# Antibody Fv substitutions against a bacterial thioredoxin-like fold domain-containing protein

The target was a thioredoxin-like fold domain-containing protein from Bacteria: MKIEVLGPGCPKCHDTFGKVRQVLDEVKLEAELVKITDVFEIIDKGISITPALIVEGEVKFQGRVPSIADIRNLLLEAKG

The starting Fv, numbered sequentially along each chain: VH: EVQLVESGGGLIQPGGSLRLSCAASGLLVRLTNMSWVRQAPGKGLEWVSVIYFEGIISYADSVKGRFTISRDNSKNTLYLQMNSLRAEDTAVYYCARLGGKDASWGQGTLVTVSS VL: DIQMTQSPSSLSASVGDRVTITCQASQDIYDVLNWYQQKPGKAPKLLIYDASKLHTGVPSRFSGSGSGTDFTFTISSLQPEDIATYYCQQYRGYIHTFGQGTRLEIK

Backbone model:
Amino acid sequence: MKIEVLGPGCPKCHDTFGKVRQVLDEVKLEAELVKITDVFEIIDKGISITPALIVEGEVKFQGRVPSIADIRNLLLEAKG
Amino acid sequence: EVQLVESGGGLIQPGGSLRLSCAASGLLVRLTNMSWVRQAPGKGLEWVSVIYFEGIISYADSVKGRFTISRDNSKNTLYLQMNSLRAEDTAVYYCARLGGKDASWGQGTLVTVSS
Amino acid sequence: DIQMTQSPSSLSASVGDRVTITCQASQDIYDVLNWYQQKPGKAPKLLIYDASKLHTGVPSRFSGSGSGTDFTFTISSLQPEDIATYYCQQYRGYIHTFGQGTRLEIK
């Protein structure tokens, strides 16, 4: 499973990445977690509002920090 | 290759003002979180200010109300306007990109605040 | 503000020794912590980013670990050129902070 957190390094972006890391550890899910901070790369991925969360190439959240519960539900559903 | 070159340091009396410049190449200041960090002689590193890509600005409490960070995107240059200088502001001032895998530092410019 | 408590303040070790430096954050900072090396008269140089990731070109004897509030920086086999002061730095929020530094000397 590949998970991408996109944002140019603001506090919201750090919070999003940290929450994803926390949930991955909580549910013991192996995943390739990638932090994308380069603005040109973010634009190339079609993201206009950060932070953004992409799971297996699909944009799940954009423009807000998702909750722990949102992330947990999303990752457990993707695990199946 | 990223280069950050600070200038504008010097000797100034307490209460005086200076503007530091940081000329950047190999990165775009407009698209980068840019910071000022200082180091008093014989002391540790102290973060001073950051301007985020989105334009949000933050300052250390020790400089709030006296220092102003800014950028001129057309000149690809970061600035630090320092007003009401005090002896404790004496330090080498570094321009830096601090977050993530691509951290970069300038060589520093010395500011001495002394009677 | 998030305070960073770095230990020890100074350290003396022999070439080949394993060296460990720690930082403790006053609040959870996830893995949003960097380690820098600074030699006298020079700008700091990034060694480890985001707690555990080795910066390009940095020798593999340097490593970092930890998350949350407790972080460790390790030199597995100290070399003469590693004489420097080492700093941790958190950047989770809008206020960034450095640890006070650890001055490393060779016996």

All structures and binding outcomes here came from computer modelling, and none was measured.

## Design 1: heavy p.Thr32Val and p.Ala103Gly

Heavy p.Thr32Val in CDR-H1 and p.Ala103Gly in CDR-H3 were together predicted to boost binding. Neither position touched the target consistently before or after, so the contacts did not explain the gain. Replacing a hydroxyl with a methyl at 32, or removing a methyl at 103, may have altered how the loops settled. This design became the parent sequence.

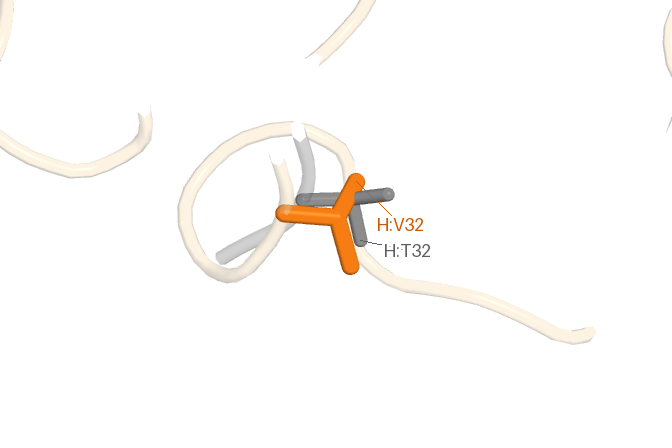
Heavy p.Thr32Val, with the old side chain gray and the new one orange; target residues, blue in the close-ups, are too distant to appear here. Only one of the repeated predictions is pictured each time, with dashes for its possible hydrogen bonds; the description keeps to bonds found in a majority of the models.

## Design 2: heavy p.Leu31Trp and p.Tyr52Leu

Combining heavy p.Leu31Trp with p.Tyr52Leu was predicted to weaken binding. Leu31 had rested against target Val39 and Phe40, whereas the bulkier tryptophan engaged only Val39. In CDR-H2, Tyr52 had covered target Cys10 and Pro11, but leucine merely grazed Pro11. Both changes appeared to sacrifice nonpolar packing, and neither was kept.

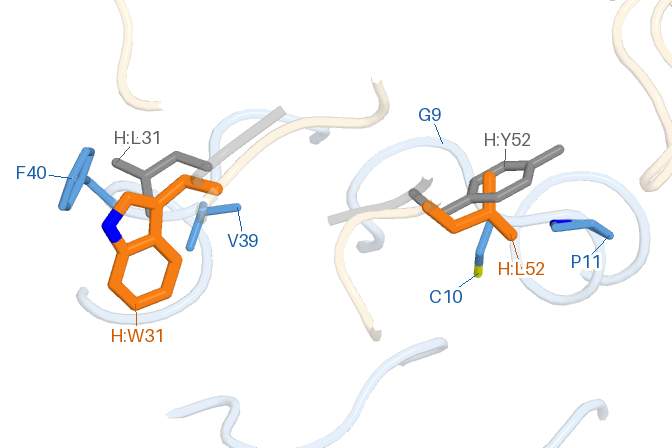
Heavy p.Leu31Trp and p.Tyr52Leu beside target Gly9, Cys10, Pro11, Val39 and Phe40.

## Design 3: light p.Tyr30Asn and p.Arg92Lys

For light p.Tyr30Asn with p.Arg92Lys, the predicted effect was negative. Tyr30 in CDR-L1 had lain along the target helix at His14, Asp15 and Gly18, hydrogen bonding to Asp15. The smaller asparagine only brushed His14, Gly18 and Arg21. Lysine in CDR-L3 preserved Arg92's salt bridge to Asp15, making the missing tyrosine the likelier cause. The parent sequence stayed.

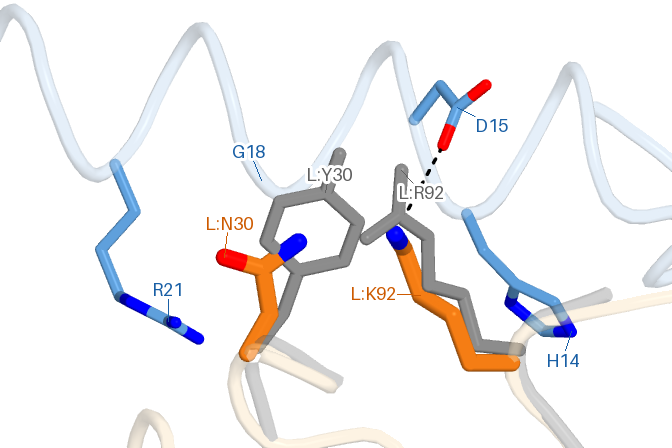
Light p.Tyr30Asn and p.Arg92Lys near target His14, Asp15, Gly18 and Arg21.

## Design 4: heavy p.Tyr52Gly and p.Phe53Leu

Heavy p.Tyr52Gly plus p.Phe53Leu was predicted to be highly damaging, and no reliable binding arrangement emerged. In the parent sequence, Tyr52 met target Cys10 and Pro11, while Phe53 met Pro8 and Val39. Aromatic rings pack well against proline, so removing both plausibly stripped CDR-H2 of its grip. The pair was discarded.

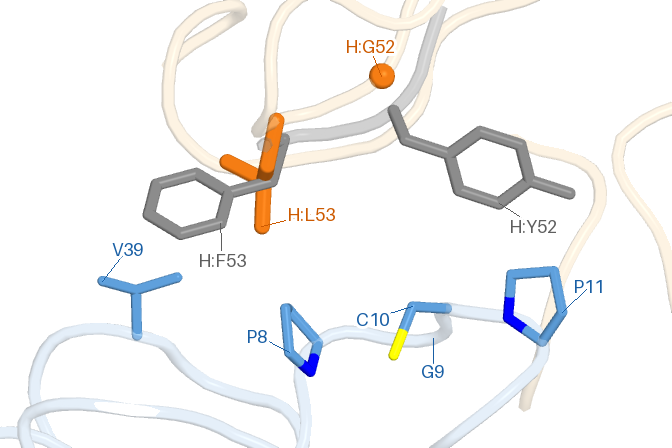
Heavy p.Phe53Leu and p.Tyr52Gly with target Pro8, Gly9, Cys10, Pro11 and Val39.

## Design 5: heavy p.Asn33Pro and light p.His96Asn

With heavy p.Asn33Pro and light p.His96Asn, the Fv was predicted to bind more weakly. Heavy Asn33 had hydrogen bonded to the backbone of target Pro8, in a loop. Proline, which cannot donate such a bond, made only glancing contact. Light position 96 had no stable target contact either way, though an indirect effect remained possible. Neither substitution was retained.

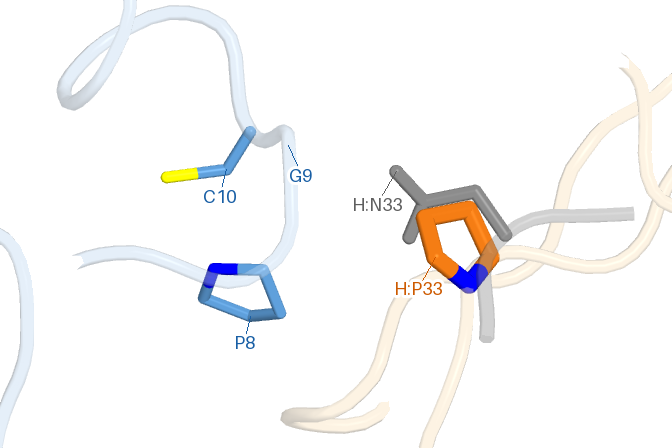
Heavy p.Asn33Pro next to target Pro8, Gly9 and Cys10.

## Design 6: heavy p.Leu31Ala and light p.Gly93Arg

Heavy p.Leu31Ala and light p.Gly93Arg were predicted to be tolerated, leaving binding about the same. Alanine kept target Phe40 but lost Val39, and heavy Leu28 now leaned on Phe40 too. Light Gly93 had only skimmed target Pro11, whereas arginine formed a salt bridge with Asp15. Gains and losses may have cancelled, and the parent sequence was unchanged.

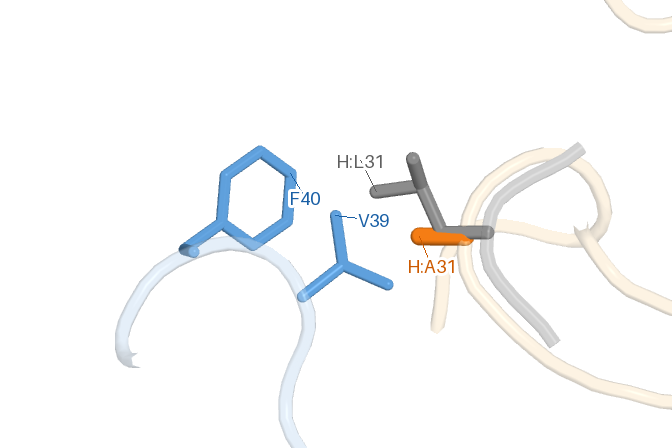
Heavy p.Leu31Ala facing target Val39 and Phe40.

## Design 7: heavy p.Leu31Phe and p.Phe53Tyr

Together, heavy p.Leu31Phe and p.Phe53Tyr were predicted to strengthen binding. Their partners did not change: position 31 still met target Val39 and Phe40, and position 53 still met Pro8 and Val39. Phenylalanine may have fitted the hydrophobic patch more fully, while tyrosine kept the ring and added a hydroxyl with no evident hydrogen bond to the target. Their contributions could not be separated, and both entered the parent sequence.

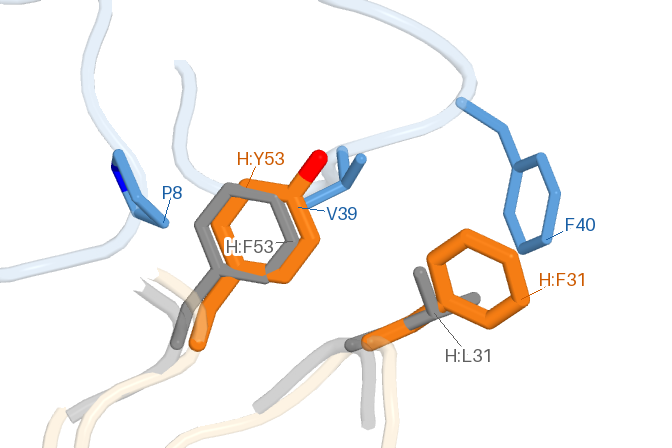
Heavy p.Leu31Phe and p.Phe53Tyr against target Pro8, Val39 and Phe40.

## Design 8: light p.Arg92His and p.Tyr94Trp

Light p.Arg92His with p.Tyr94Trp was predicted to diminish binding sharply. Histidine gave up the salt bridge to target Asp15, instead contacting Pro11 and His14 and hydrogen bonding to the latter. Tryptophan kept Tyr94's contact with Pro11 and added Cys10, but heavy Tyr52 lost Pro11, perhaps through crowding. A new salt bridge from light Asp31 to target Arg21 apparently could not compensate, and the design was dropped.

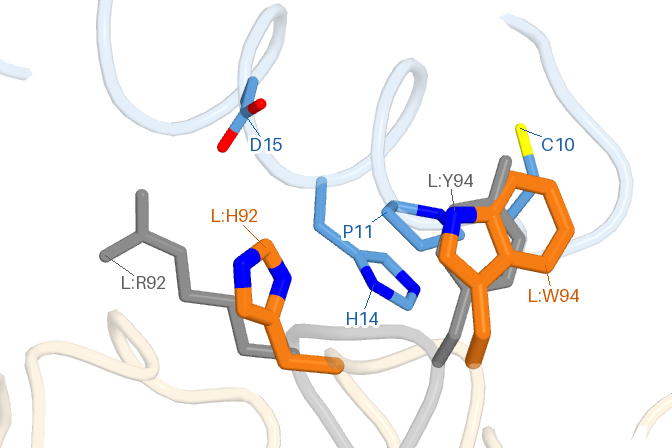
Light p.Arg92His and p.Tyr94Trp around target Cys10, Pro11, His14 and Asp15.

## Design 9: heavy p.Asn33Gly and light p.Asp50Asn

The predicted effect of heavy p.Asn33Gly with light p.Asp50Asn was strongly negative. The Fv adopted a different pose, in which heavy Gly33 made a backbone hydrogen bond to target Asp15, replacing asparagine's bond to Pro8. In CDR-L2, Asp50's salt bridge to Lys35 on a target strand gave way to a faint contact between neutral asparagine and Lys12. These polar links may have oriented the Fv, and the parent sequence kept them.

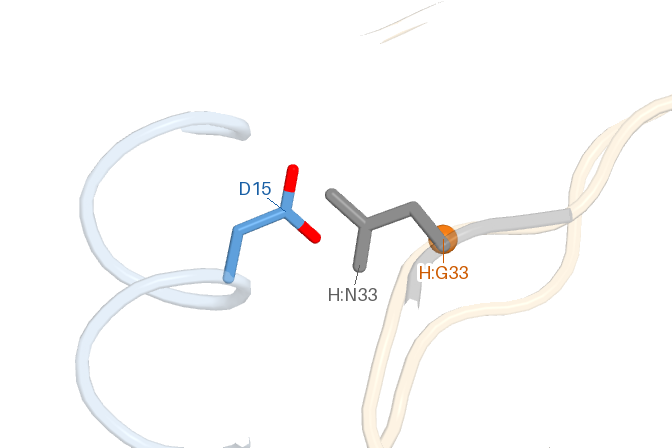
Heavy p.Asn33Gly and target Asp15, with the old binder laid onto the new pose.

## Design 10: heavy p.Phe31Asn and light p.Tyr30Phe

Pairing heavy p.Phe31Asn with light p.Tyr30Phe was predicted to weaken binding greatly. The small, polar asparagine retained target Val39 but lost Phe40. Light Phe30 still covered His14, Asp15 and Gly18, but without a hydroxyl it lost the hydrogen bond to Asp15. Either loss could have mattered, and neither substitution was carried forward.

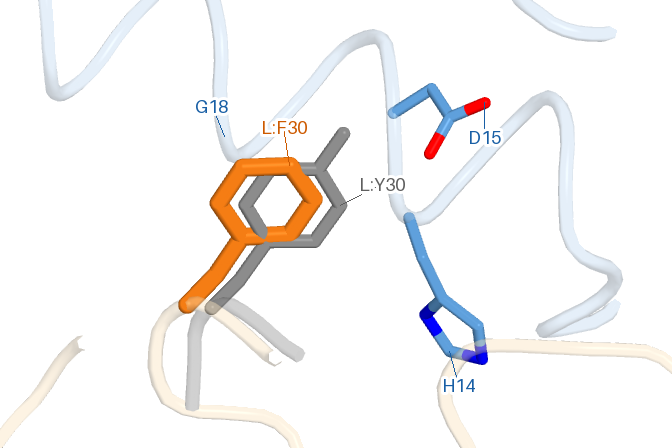
Light p.Tyr30Phe alongside target His14, Asp15 and Gly18.

## Design 11: heavy p.Tyr52Arg and light p.Tyr91Phe

Heavy p.Tyr52Arg and light p.Tyr91Phe were predicted to be severely damaging, yielding no trustworthy pose. Arginine put a flexible, charged side chain where a ring had covered target Cys10 and Pro11. Light Tyr91 had packed against His14 and hydrogen bonded to it through the backbone, both feasible for phenylalanine. That made arginine the stronger suspect, although this was unproven. Both were rejected.

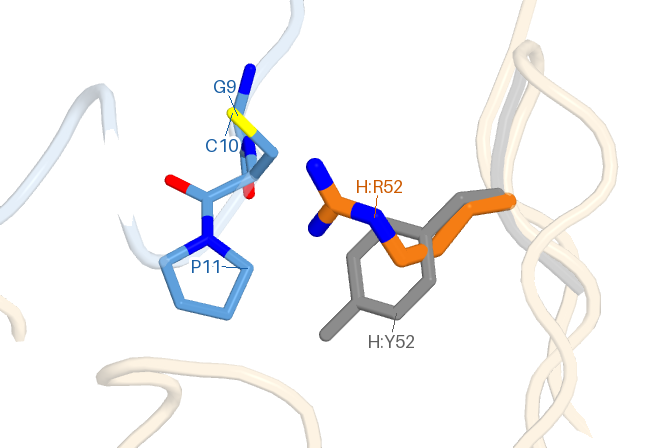
Heavy p.Tyr52Arg near target Gly9, Cys10 and Pro11, with the variant laid onto the earlier design's pose.

## Design 12: light p.Tyr30Gln and p.Tyr94Met

An Fv carrying light p.Tyr30Gln and p.Tyr94Met was predicted to bind far more weakly, and its placement was too uncertain to assign contacts. The tyrosines had held the same target helix, Tyr94 at Pro11 and Tyr30 from His14 to Gly18. Flexible side chains probably could not replace those flat surfaces, so the parent sequence stood.

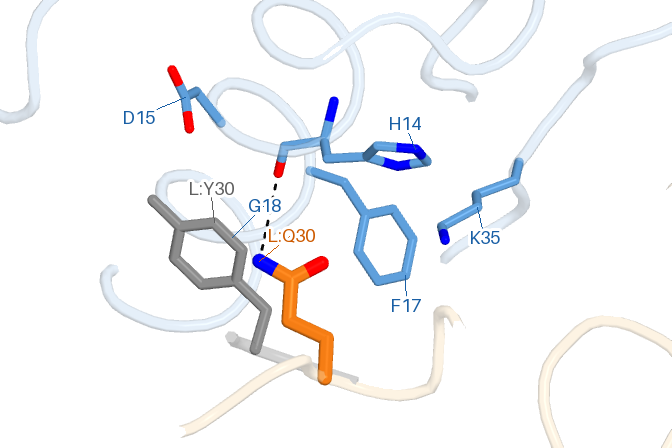
Light p.Tyr30Gln with target His14, Asp15, Phe17, Gly18 and Lys35.

## Design 13: light p.Tyr30Leu and p.Tyr94Asn

Light p.Tyr30Leu plus p.Tyr94Asn was predicted to diminish binding markedly. Leucine kept only target Gly18, losing His14 and Asp15, and asparagine scarcely reached Pro11. Elsewhere, heavy Glu54 met target Pro8 and light Asp31 paired with Arg21. Hydrophobicity alone seemed insufficient at light position 30, and the pair was set aside.

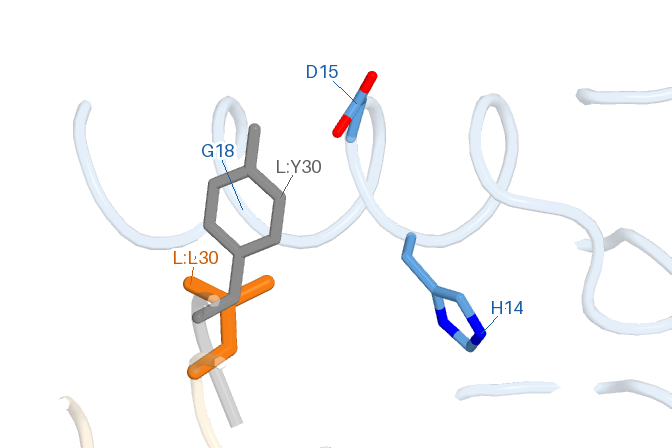
Light p.Tyr30Leu beside target His14, Asp15 and Gly18.

## Design 14: light p.Val32Thr and p.Arg92Asn

For light p.Val32Thr with p.Arg92Asn, the predicted effect was large and negative. Threonine, similar in shape to valine but more polar, still sat against target His14. Asparagine lost the Asp15 salt bridge and only brushed Pro11 and His14. As in design 8, this suggested that position 92 needed a positive charge. The parent sequence was retained.

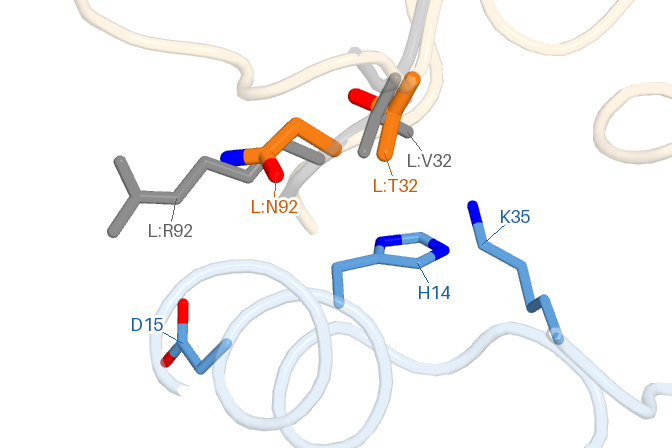
Light p.Arg92Asn and p.Val32Thr near target His14, Asp15 and Lys35.

## Design 15: heavy p.Phe31His and p.Tyr53Thr

Heavy p.Phe31His and p.Tyr53Thr were predicted to weaken binding. Histidine still contacted target Val39 and Phe40, though its polar ring may have suited them less. The short threonine kept Pro8 but lost Val39, suggesting that a longer side chain was needed to span them. Neither was adopted.

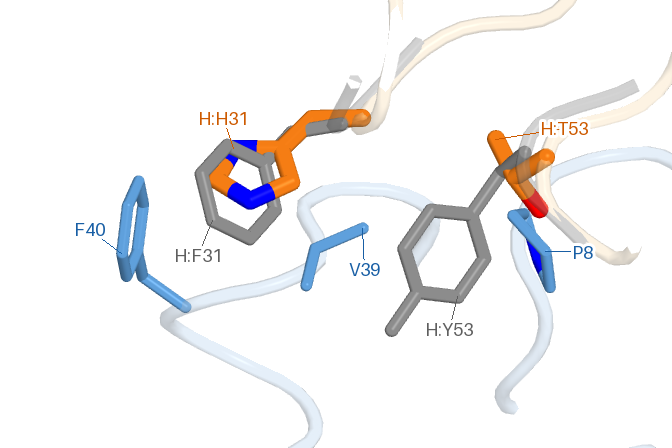
Heavy p.Phe31His and p.Tyr53Thr facing target Pro8, Val39 and Phe40.

## Design 16: heavy p.Phe31Met and light p.Tyr94Met

With heavy p.Phe31Met and light p.Tyr94Met, the Fv was predicted to bind more weakly. The methionines preserved the contacts with target Val39 and Phe40, and with Pro11, respectively. Heavy Tyr52 gained target Gly9, while heavy Glu54 met Pro8 and hydrogen bonded to Thr50. The contacts therefore did not explain the decline, though rigid rings may have packed better. The parent sequence remained.

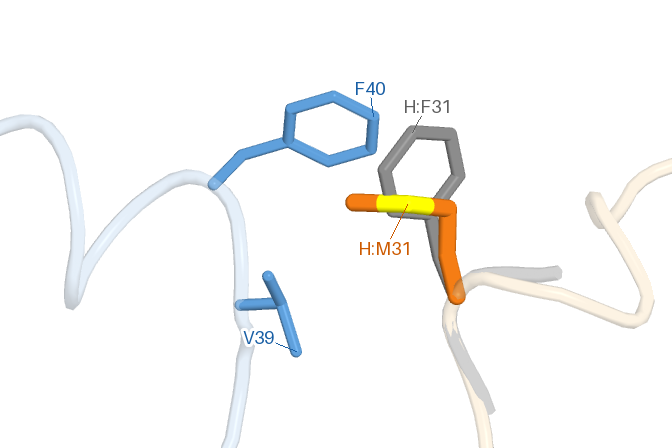
Heavy p.Phe31Met against target Val39 and Phe40.

## The final sequence

Design 7 was the best overall, carrying heavy p.Leu31Phe, p.Thr32Val, p.Phe53Tyr and p.Ala103Gly. It was predicted to bind far more tightly than the starting Fv, with moderate confidence in the modelled interface.

Its sequence was: VH: EVQLVESGGGLIQPGGSLRLSCAASGLLVRFVNMSWVRQAPGKGLEWVSVIYYEGIISYADSVKGRFTISRDNSKNTLYLQMNSLRAEDTAVYYCARLGGKDGSWGQGTLVTVSS VL: DIQMTQSPSSLSASVGDRVTITCQASQDIYDVLNWYQQKPGKAPKLLIYDASKLHTGVPSRFSGSGSGTDFTFTISSLQPEDIATYYCQQYRGYIHTFGQGTRLEIK

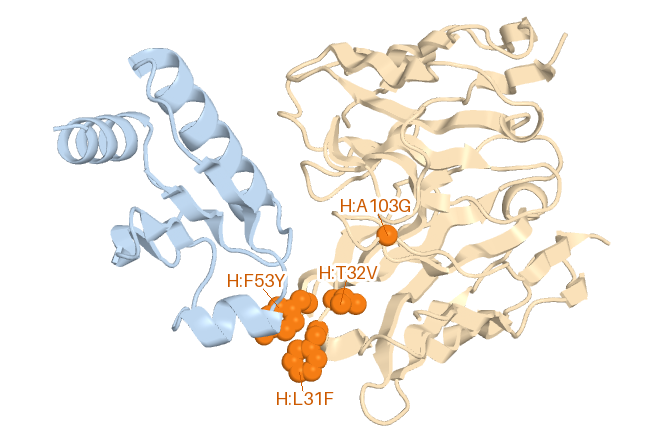
The whole final complex, with the target pale blue, the binder pale orange and side chains differing from the start as orange spheres.

## What the predictions favored

On the heavy chain, the predictions favored aromatic rings over the target's nonpolar surface: Phe31 on Val39 and Phe40, Tyr53 across Pro8 and Val39, and Tyr52 on Cys10 and Pro11. Position 31 had some latitude, since alanine was tolerated alongside light Arg93. Heavy Asn33 supplied a hydrogen bond to the Pro8 backbone, while Val32 and Gly103 were favored as a pair without steady target contact.

On the light chain, they favored Tyr30 with both ring and hydroxyl against the helix at target Asp15, Tyr94 on Pro11, and Tyr91 and Val32 against His14. Complementary charges completed the interface, with light Arg92 opposite target Asp15, and light Asp50 and the unchanged Asp31 opposite target Lys35.

The predictions argued against neutralizing light positions 50 or 92, replacing heavy Asn33 with glycine or proline, exchanging interface tyrosines for small or flexible residues, or placing tryptophan at heavy 31 or light 94. Because every substitution came with a partner, these preferences for individual positions remained inferences.